# Substitutions in a nanobody against chemotaxis protein CheW

The target was chemotaxis protein CheW from Oxalobacteraceae.

Target sequence: MAKQTYGNSTALVDEEDVTETRQYLTFSVGTEVFALAIATIKEILRNVQLATVPLMPSHMRGVINLRGAVVPVIDLALLFERSATEISKRTSVIVLEISDEGESLDIGIMVDAVSAVIEIGEEKIEPAPSFGTPVRAEFIEGLGKLDEGFVIILNAERTFSLRNMAPEPEADA

Starting nanobody, numbered sequentially along the chain: QLQLVESGGGLVQAGGSMRLSCAASRNIFNLIVGWHRQAPGKQRELVAKILFFDTNYADSVKGRFTISRDNTKNTVYLQMNSLKVEDTAVYYCAADDFLRRESYWGQGTQVTVSS

Binding was never measured; every structure and outcome described here was a computed prediction.

1. The L51F, F98R variant was predicted to lose much of the affinity of the starting design, the first incumbent. Binder L51, in CDR2, had rested against target A116 and V117, while F98, in CDR3, had covered target I38, I44 and V117. The variant could not be placed reliably on CheW, so its new contacts were unknown. Arginine probably suited that aliphatic patch poorly, since burying a charge is costly, but the larger ring at 51 could also have caused crowding.

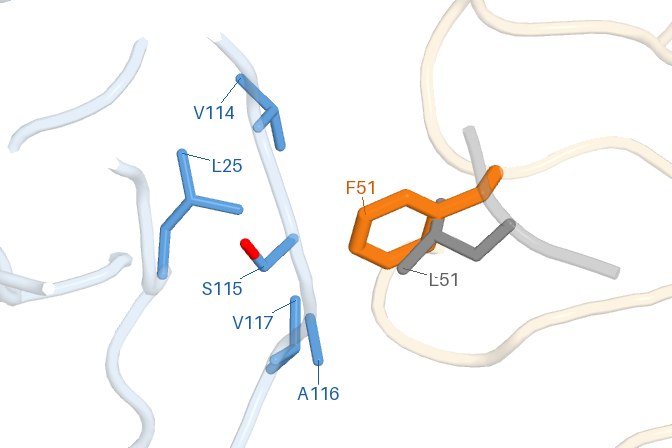
Binder L51F near target S115, A116 and V117, with the old side chain in gray, the new one in orange and target residues in blue. The close-ups each come from a single predicted structure, whose polar contacts are dashed; only those that persist from model to model count as bonds in the text.

2. Against the incumbent, D54Q with R101F likely lost on predicted binding, by a wide margin. Binder D54, in CDR2, had only grazed target S115, and R101, in CDR3, had held no lasting contact. Each substitution removed a charge, and no dependable binding mode remained. The sparse contacts did not explain so large a loss.

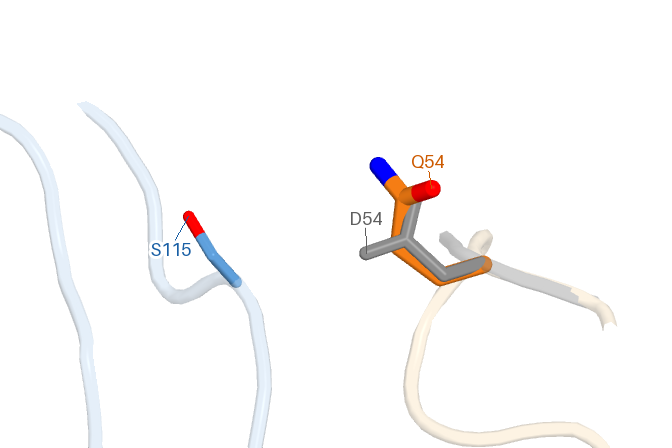
Binder D54Q beside target S115, overlaid on the incumbent's pose.

3. N30I came next. Predicted verdict: a large loss. Binder N30, in CDR1, had lain against target I44 and formed a hydrogen bond to its backbone. With isoleucine, the complex became uncertain. An isoleucine side chain cannot form hydrogen bonds and branches at the β-carbon, close to the main chain; either feature might have spoiled a close approach to the target strand.

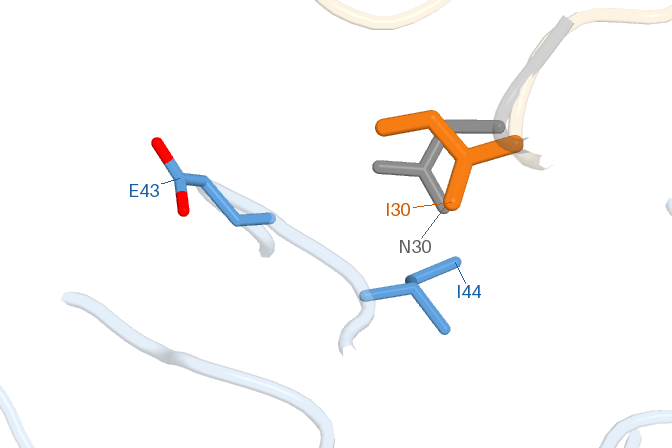
Binder N30I near target E43 and I44, overlaid on the incumbent's pose.

4. The N30T variant was expected to lose affinity, though less severely than N30I. Nothing could be said of its contact with target I44, because its placement was unreliable. Threonine shares isoleucine's branching but is smaller and carries a hydroxyl, which may have softened the penalty. Polarity alone was apparently insufficient to replace asparagine.

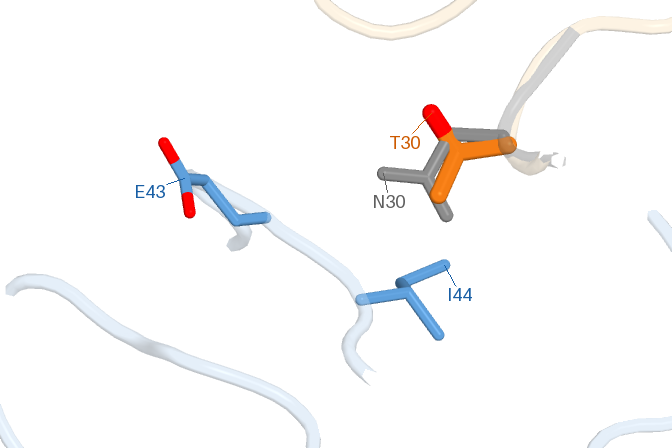
Binder N30T near target E43 and I44, superposed on the earlier pose.

5. Against the incumbent, K49S likely lost heavily on predicted binding. Binder K49, in CDR2, had made no persistent contact with CheW, yet the serine variant found no convincing position on it. The contacts offered no explanation. One possibility was that the long lysine helped support the nanobody's own binding loops.

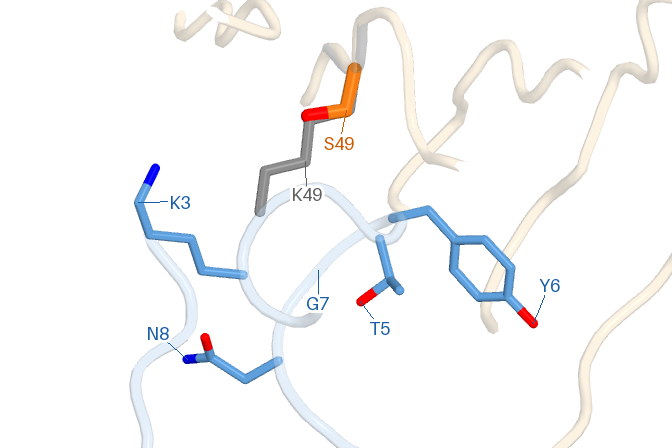
Binder K49S with target Y6, G7 and N8, overlaid on the incumbent's pose.

6. N30I was paired with I32Y. Predicted verdict: a large loss. Both sites lay in CDR1, where binder N30 had bonded to the backbone of target I44 and I32 had lacked a regular target partner. The resulting complex was poorly defined. Because N30I alone had fared similarly, this showed only that tyrosine at 32 did not rescue it.

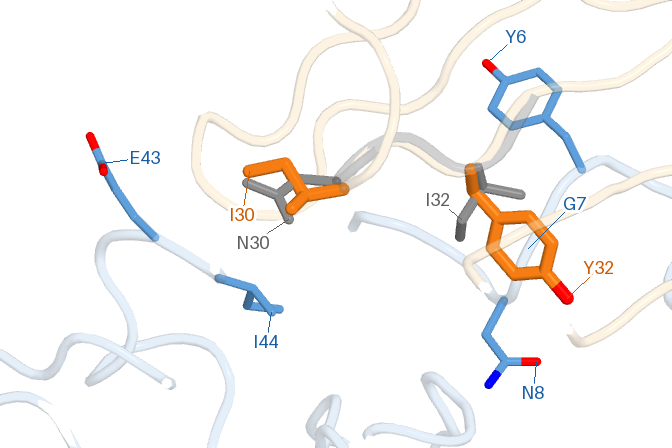
Binder N30I and I32Y with target Y6, E43 and I44, superposed on the earlier pose.

7. The I32T, L99I variant was predicted to lose a great deal of affinity. Binder L99, in CDR3, had nestled against target I41 and E43, whereas I32 had no consistent contact; the variant gave no trustworthy arrangement to compare. Isoleucine has leucine's size but a different shape, which may have disturbed the fit at 99. The more polar threonine at 32 could equally have unsettled CDR1.

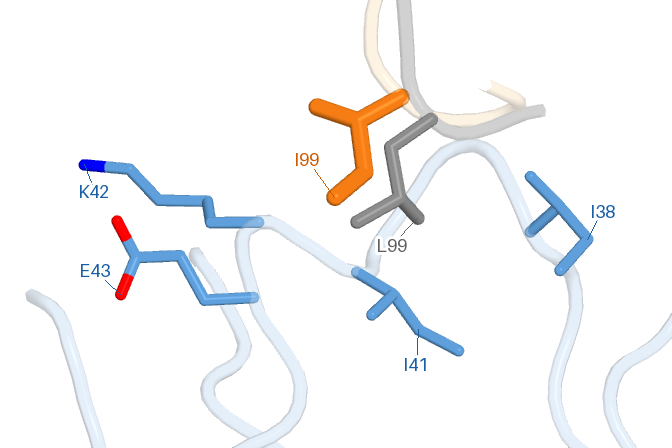
Binder L99I near target I38, I41 and E43, overlaid on the incumbent's pose.

8. Against the incumbent, I32L with K49T likely lost on modelled binding, and by a lot. Neither original binder residue had steadily engaged CheW, and the variant's placement was unresolved, so contacts could not account for the result. Together with K49S, it hinted that the lysine mattered indirectly, although K49T was not tested alone.

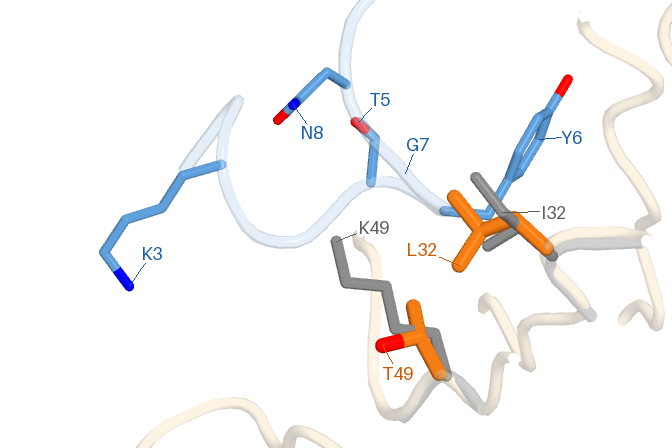
Binder I32L and K49T with target Y6, G7 and N8, superposed on the earlier pose.

9. F52L was assessed alone. Predicted verdict: a large loss. Binder F52, in CDR2, had spanned target L25, I44, V114 and S115, a largely hydrophobic surface formed by strands. Leucine yielded no reliable complex. It preserved the nonpolar character, so the site seemed to depend on the reach and flat shape of the phenyl ring as well.

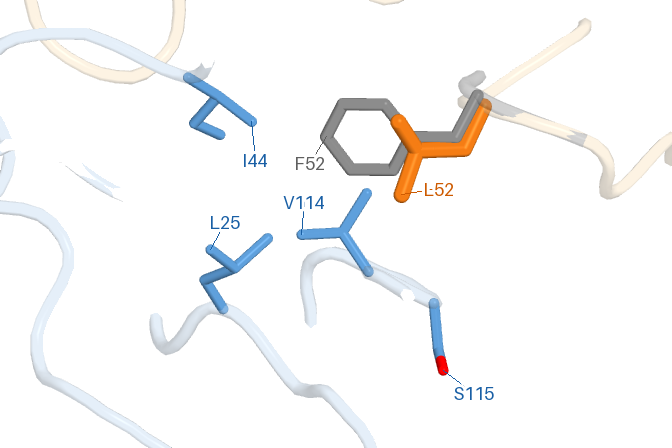
Binder F52L among target L25, I44, V114 and S115, overlaid on the incumbent's pose.

10. The N30S, I32L variant was predicted to keep roughly the incumbent's affinity, and was not carried forward. Binder S30 still touched target I44 but lacked the backbone hydrogen bond, while L32 reached target Y6. As the nanobody shifted, its L99 gained target I38 and its L51 left target A116. The new packing may have offset the lost contacts. Tolerance of L32 here also cast more suspicion on K49T in variant 8.

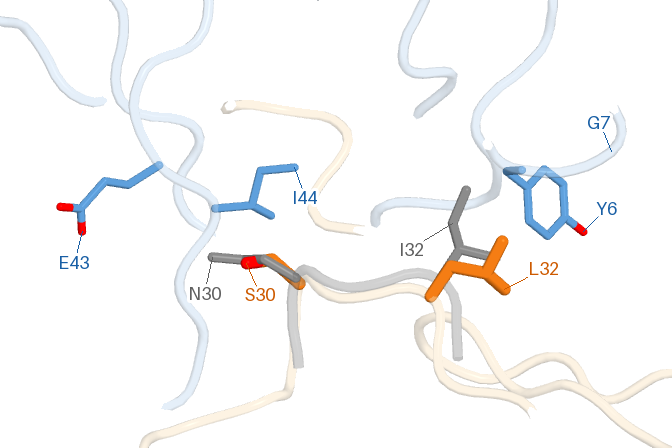
Binder N30S and I32L with target Y6, E43 and I44.

11. Against the incumbent, F52W with R101T likely lost badly on predicted binding. Binder F52 had fitted against target L25, I44, V114 and S115, R101 had no stable partner on CheW, and the variant could not be positioned with confidence. Tryptophan may have been too bulky where leucine had been too small, but a contribution from R101T could not be excluded.

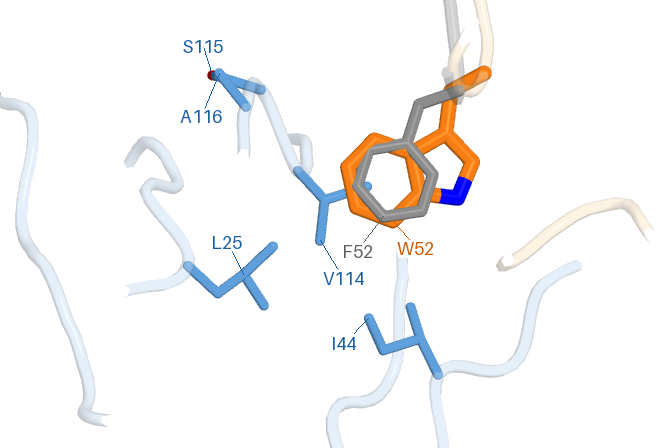
Binder F52W among target L25, I44, V114 and S115, superposed on the earlier pose.

12. N30H followed. Predicted verdict: a large loss. Binder N30's hydrogen bond and packing with target I44 gave way to an ill-defined complex. Histidine can donate and accept hydrogen bonds, so the size or geometry of its ring was the more plausible obstacle.

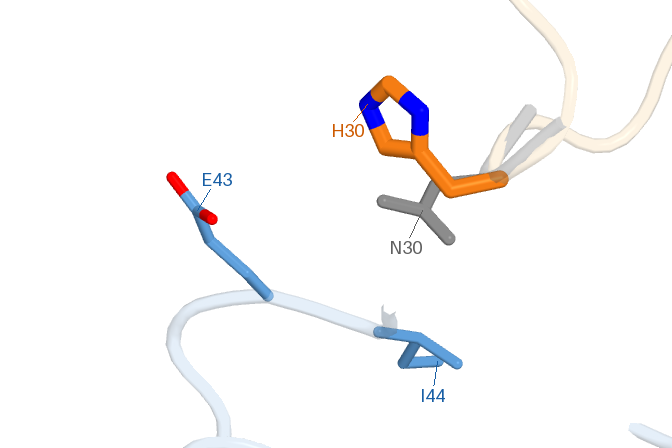
Binder N30H near target E43 and I44, overlaid on the incumbent's pose.

13. The F53E, N56G variant was predicted to gain affinity, and became the incumbent. In CDR2, binder F53 had leaned on target R46 and R90. In the shifted complex, E53 only brushed target R90, and position 56 had no sustained contact before or after. An acid near two arginines could have helped through electrostatic attraction, which does not require close packing. Glycine might also have relaxed the loop, and this variant could not separate the two effects.

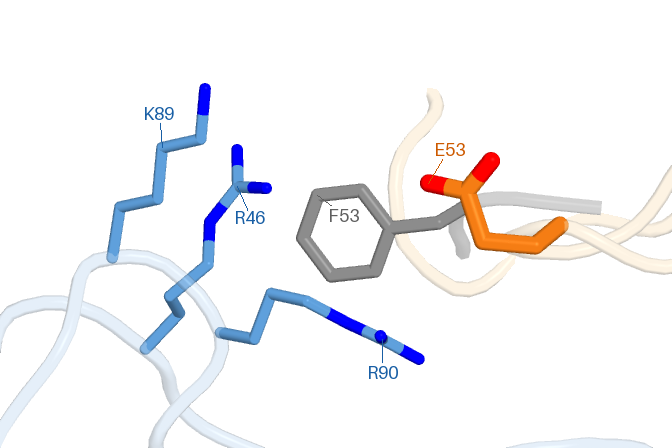
Binder F53E near target R46, K89 and R90.

14. Against the new incumbent, N30D likely won on predicted binding, and it was carried forward. In that incumbent, binder N30 had retained only its hydrogen bond to the backbone of target I44; D30 both made that bond and packed against the residue. The nanobody moved, bringing its F29 onto target L45 and V114, although its R69 also approached the like-charged target R46. Aspartate closely matches asparagine in shape. Taken together, the variants at 30 suggested a preference for a small polar side chain without β-branching.

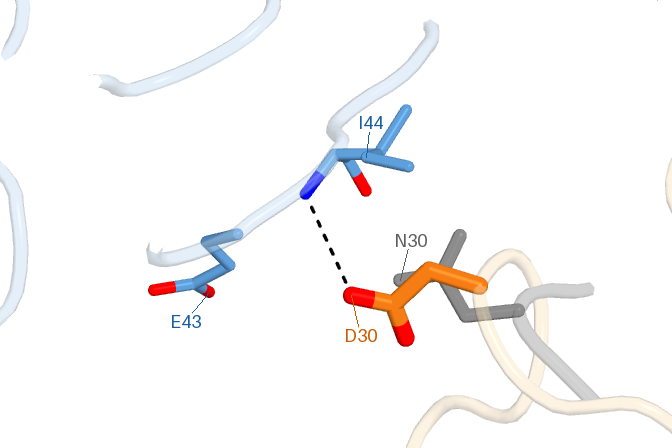
Binder N30D beside target E43 and I44.

15. S103Y was paired with Y104H. Predicted verdict: a gain, making this the incumbent. Neither CDR3 position had held a regular target contact. Afterwards binder Y103 lay against target Y6, while H104 remained unengaged. The accompanying shift cost binder R100 a hydrogen bond to the backbone of target K42. Contact between the two tyrosines plausibly outweighed that loss, though the gain belonged to the pair of substitutions.

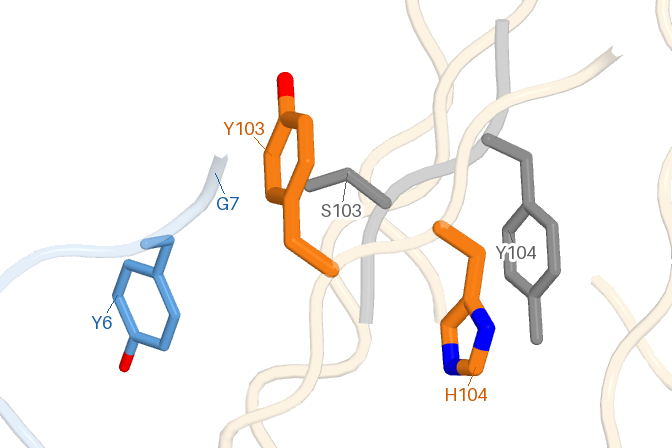
Binder S103Y and Y104H with target Y6 and G7.

16. The G56N, H104Y variant was expected to keep about the same affinity, and the incumbent stayed. Binder position 56 still lacked a lasting target contact. With a change in pose, the restored Y104 met target K3, and binder R101 settled against target Y6. Undoing these two earlier substitutions made little difference, which pointed to F53E and S103Y as the likelier sources of their respective gains, unless the two reversions had offset each other.

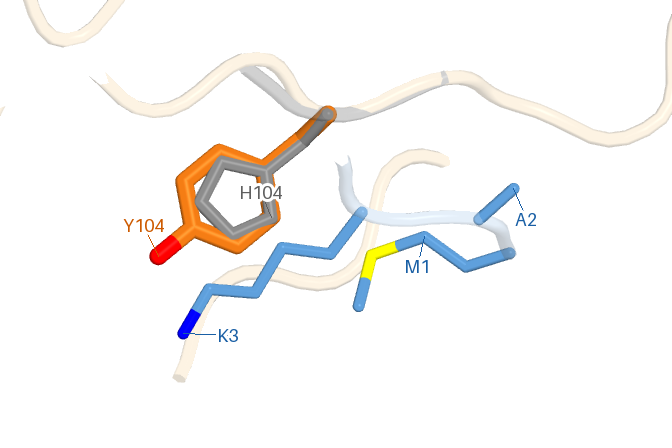
Binder H104Y near target M1, A2 and K3, with the old binder laid onto the new pose.

17. Against the incumbent, D96S with R101T likely lost on computed binding, by a large amount. In CDR3, binder D96 had pressed against target Y6, and R101 had skimmed the same residue. Replacing both with small, neutral side chains left no credible binding mode. The charged residues may have helped shape the loop around target Y6, but their separate roles were unresolved.

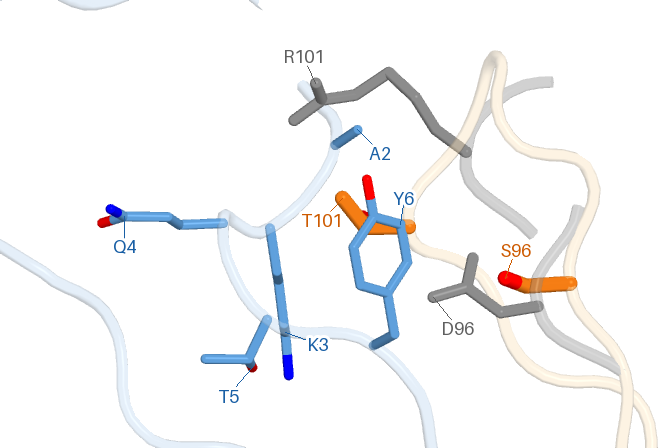
Binder D96S and R101T near target K3, Q4 and Y6, overlaid on the incumbent's pose.

18. D96E was paired with R101K. Predicted verdict: a loss, milder than the previous one. The nanobody shifted, and neither its E96 nor its K101 maintained the earlier contact with target Y6. Preserving the charges may have limited the damage, but side-chain length and shape appeared to matter too.

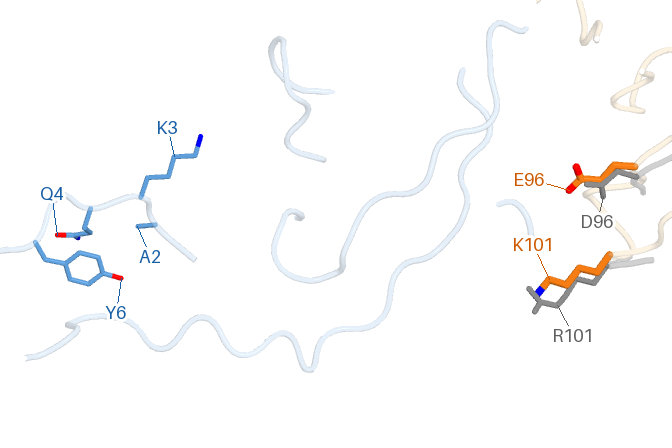
Binder D96E and R101K near target K3, Q4 and Y6.

The best design overall was variant 15, which carried N30D, F53E, N56G, S103Y and Y104H. It was predicted to bind far better than the start, with moderate confidence in the modelled interface. In that model, binder E53 formed a salt bridge with target R46 and rested against target R90.

Final sequence: QLQLVESGGGLVQAGGSMRLSCAASRNIFDLIVGWHRQAPGKQRELVAKILFEDTGYADSVKGRFTISRDNTKNTVYLQMNSLKVEDTAVYYCAADDFLRREYHWGQGTQVTVSS

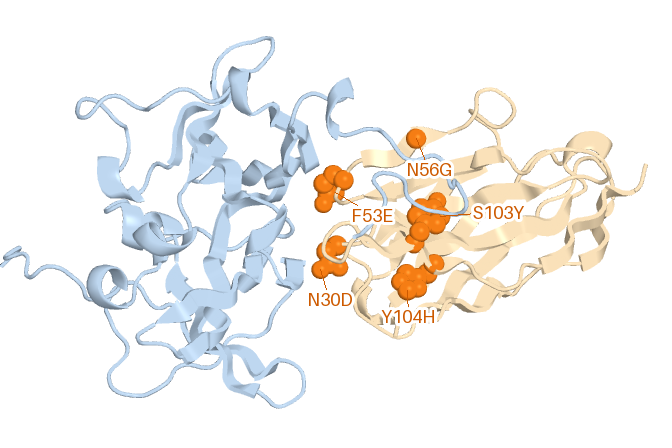
The whole final complex, with CheW in pale blue, the nanobody in pale orange and side chains that differ from the start as orange spheres.

The predictions favored a binder with a closely fitted hydrophobic center. Binder F52 covered target L25, I44, V114, S115 and A116, and leucine could not replace it. Binder F29 lay across target I44, L45, R46 and V114, while F98 and L99 together covered target I38, I41, E43 and V117. Around this center, the models favored hydrogen bonds from binder N27 and D30 to the backbone of target I44, with aspartate the best residue tried at 30. Less directly, they supported an acid at binder 53 facing target R46 and R90, and an aromatic ring at 103 joining binder D96 against target Y6.

The predictions disfavored bulky or β-branched residues at binder 30 and shortening K49, despite its lack of steady target contact. Every variant that altered binder L51, D54, D96, F98, L99 or R101 also lost predicted affinity, as did the one carrying F52W. Those substitutions came only in pairs, so the predictions favored leaving these residues in place without establishing that each was essential.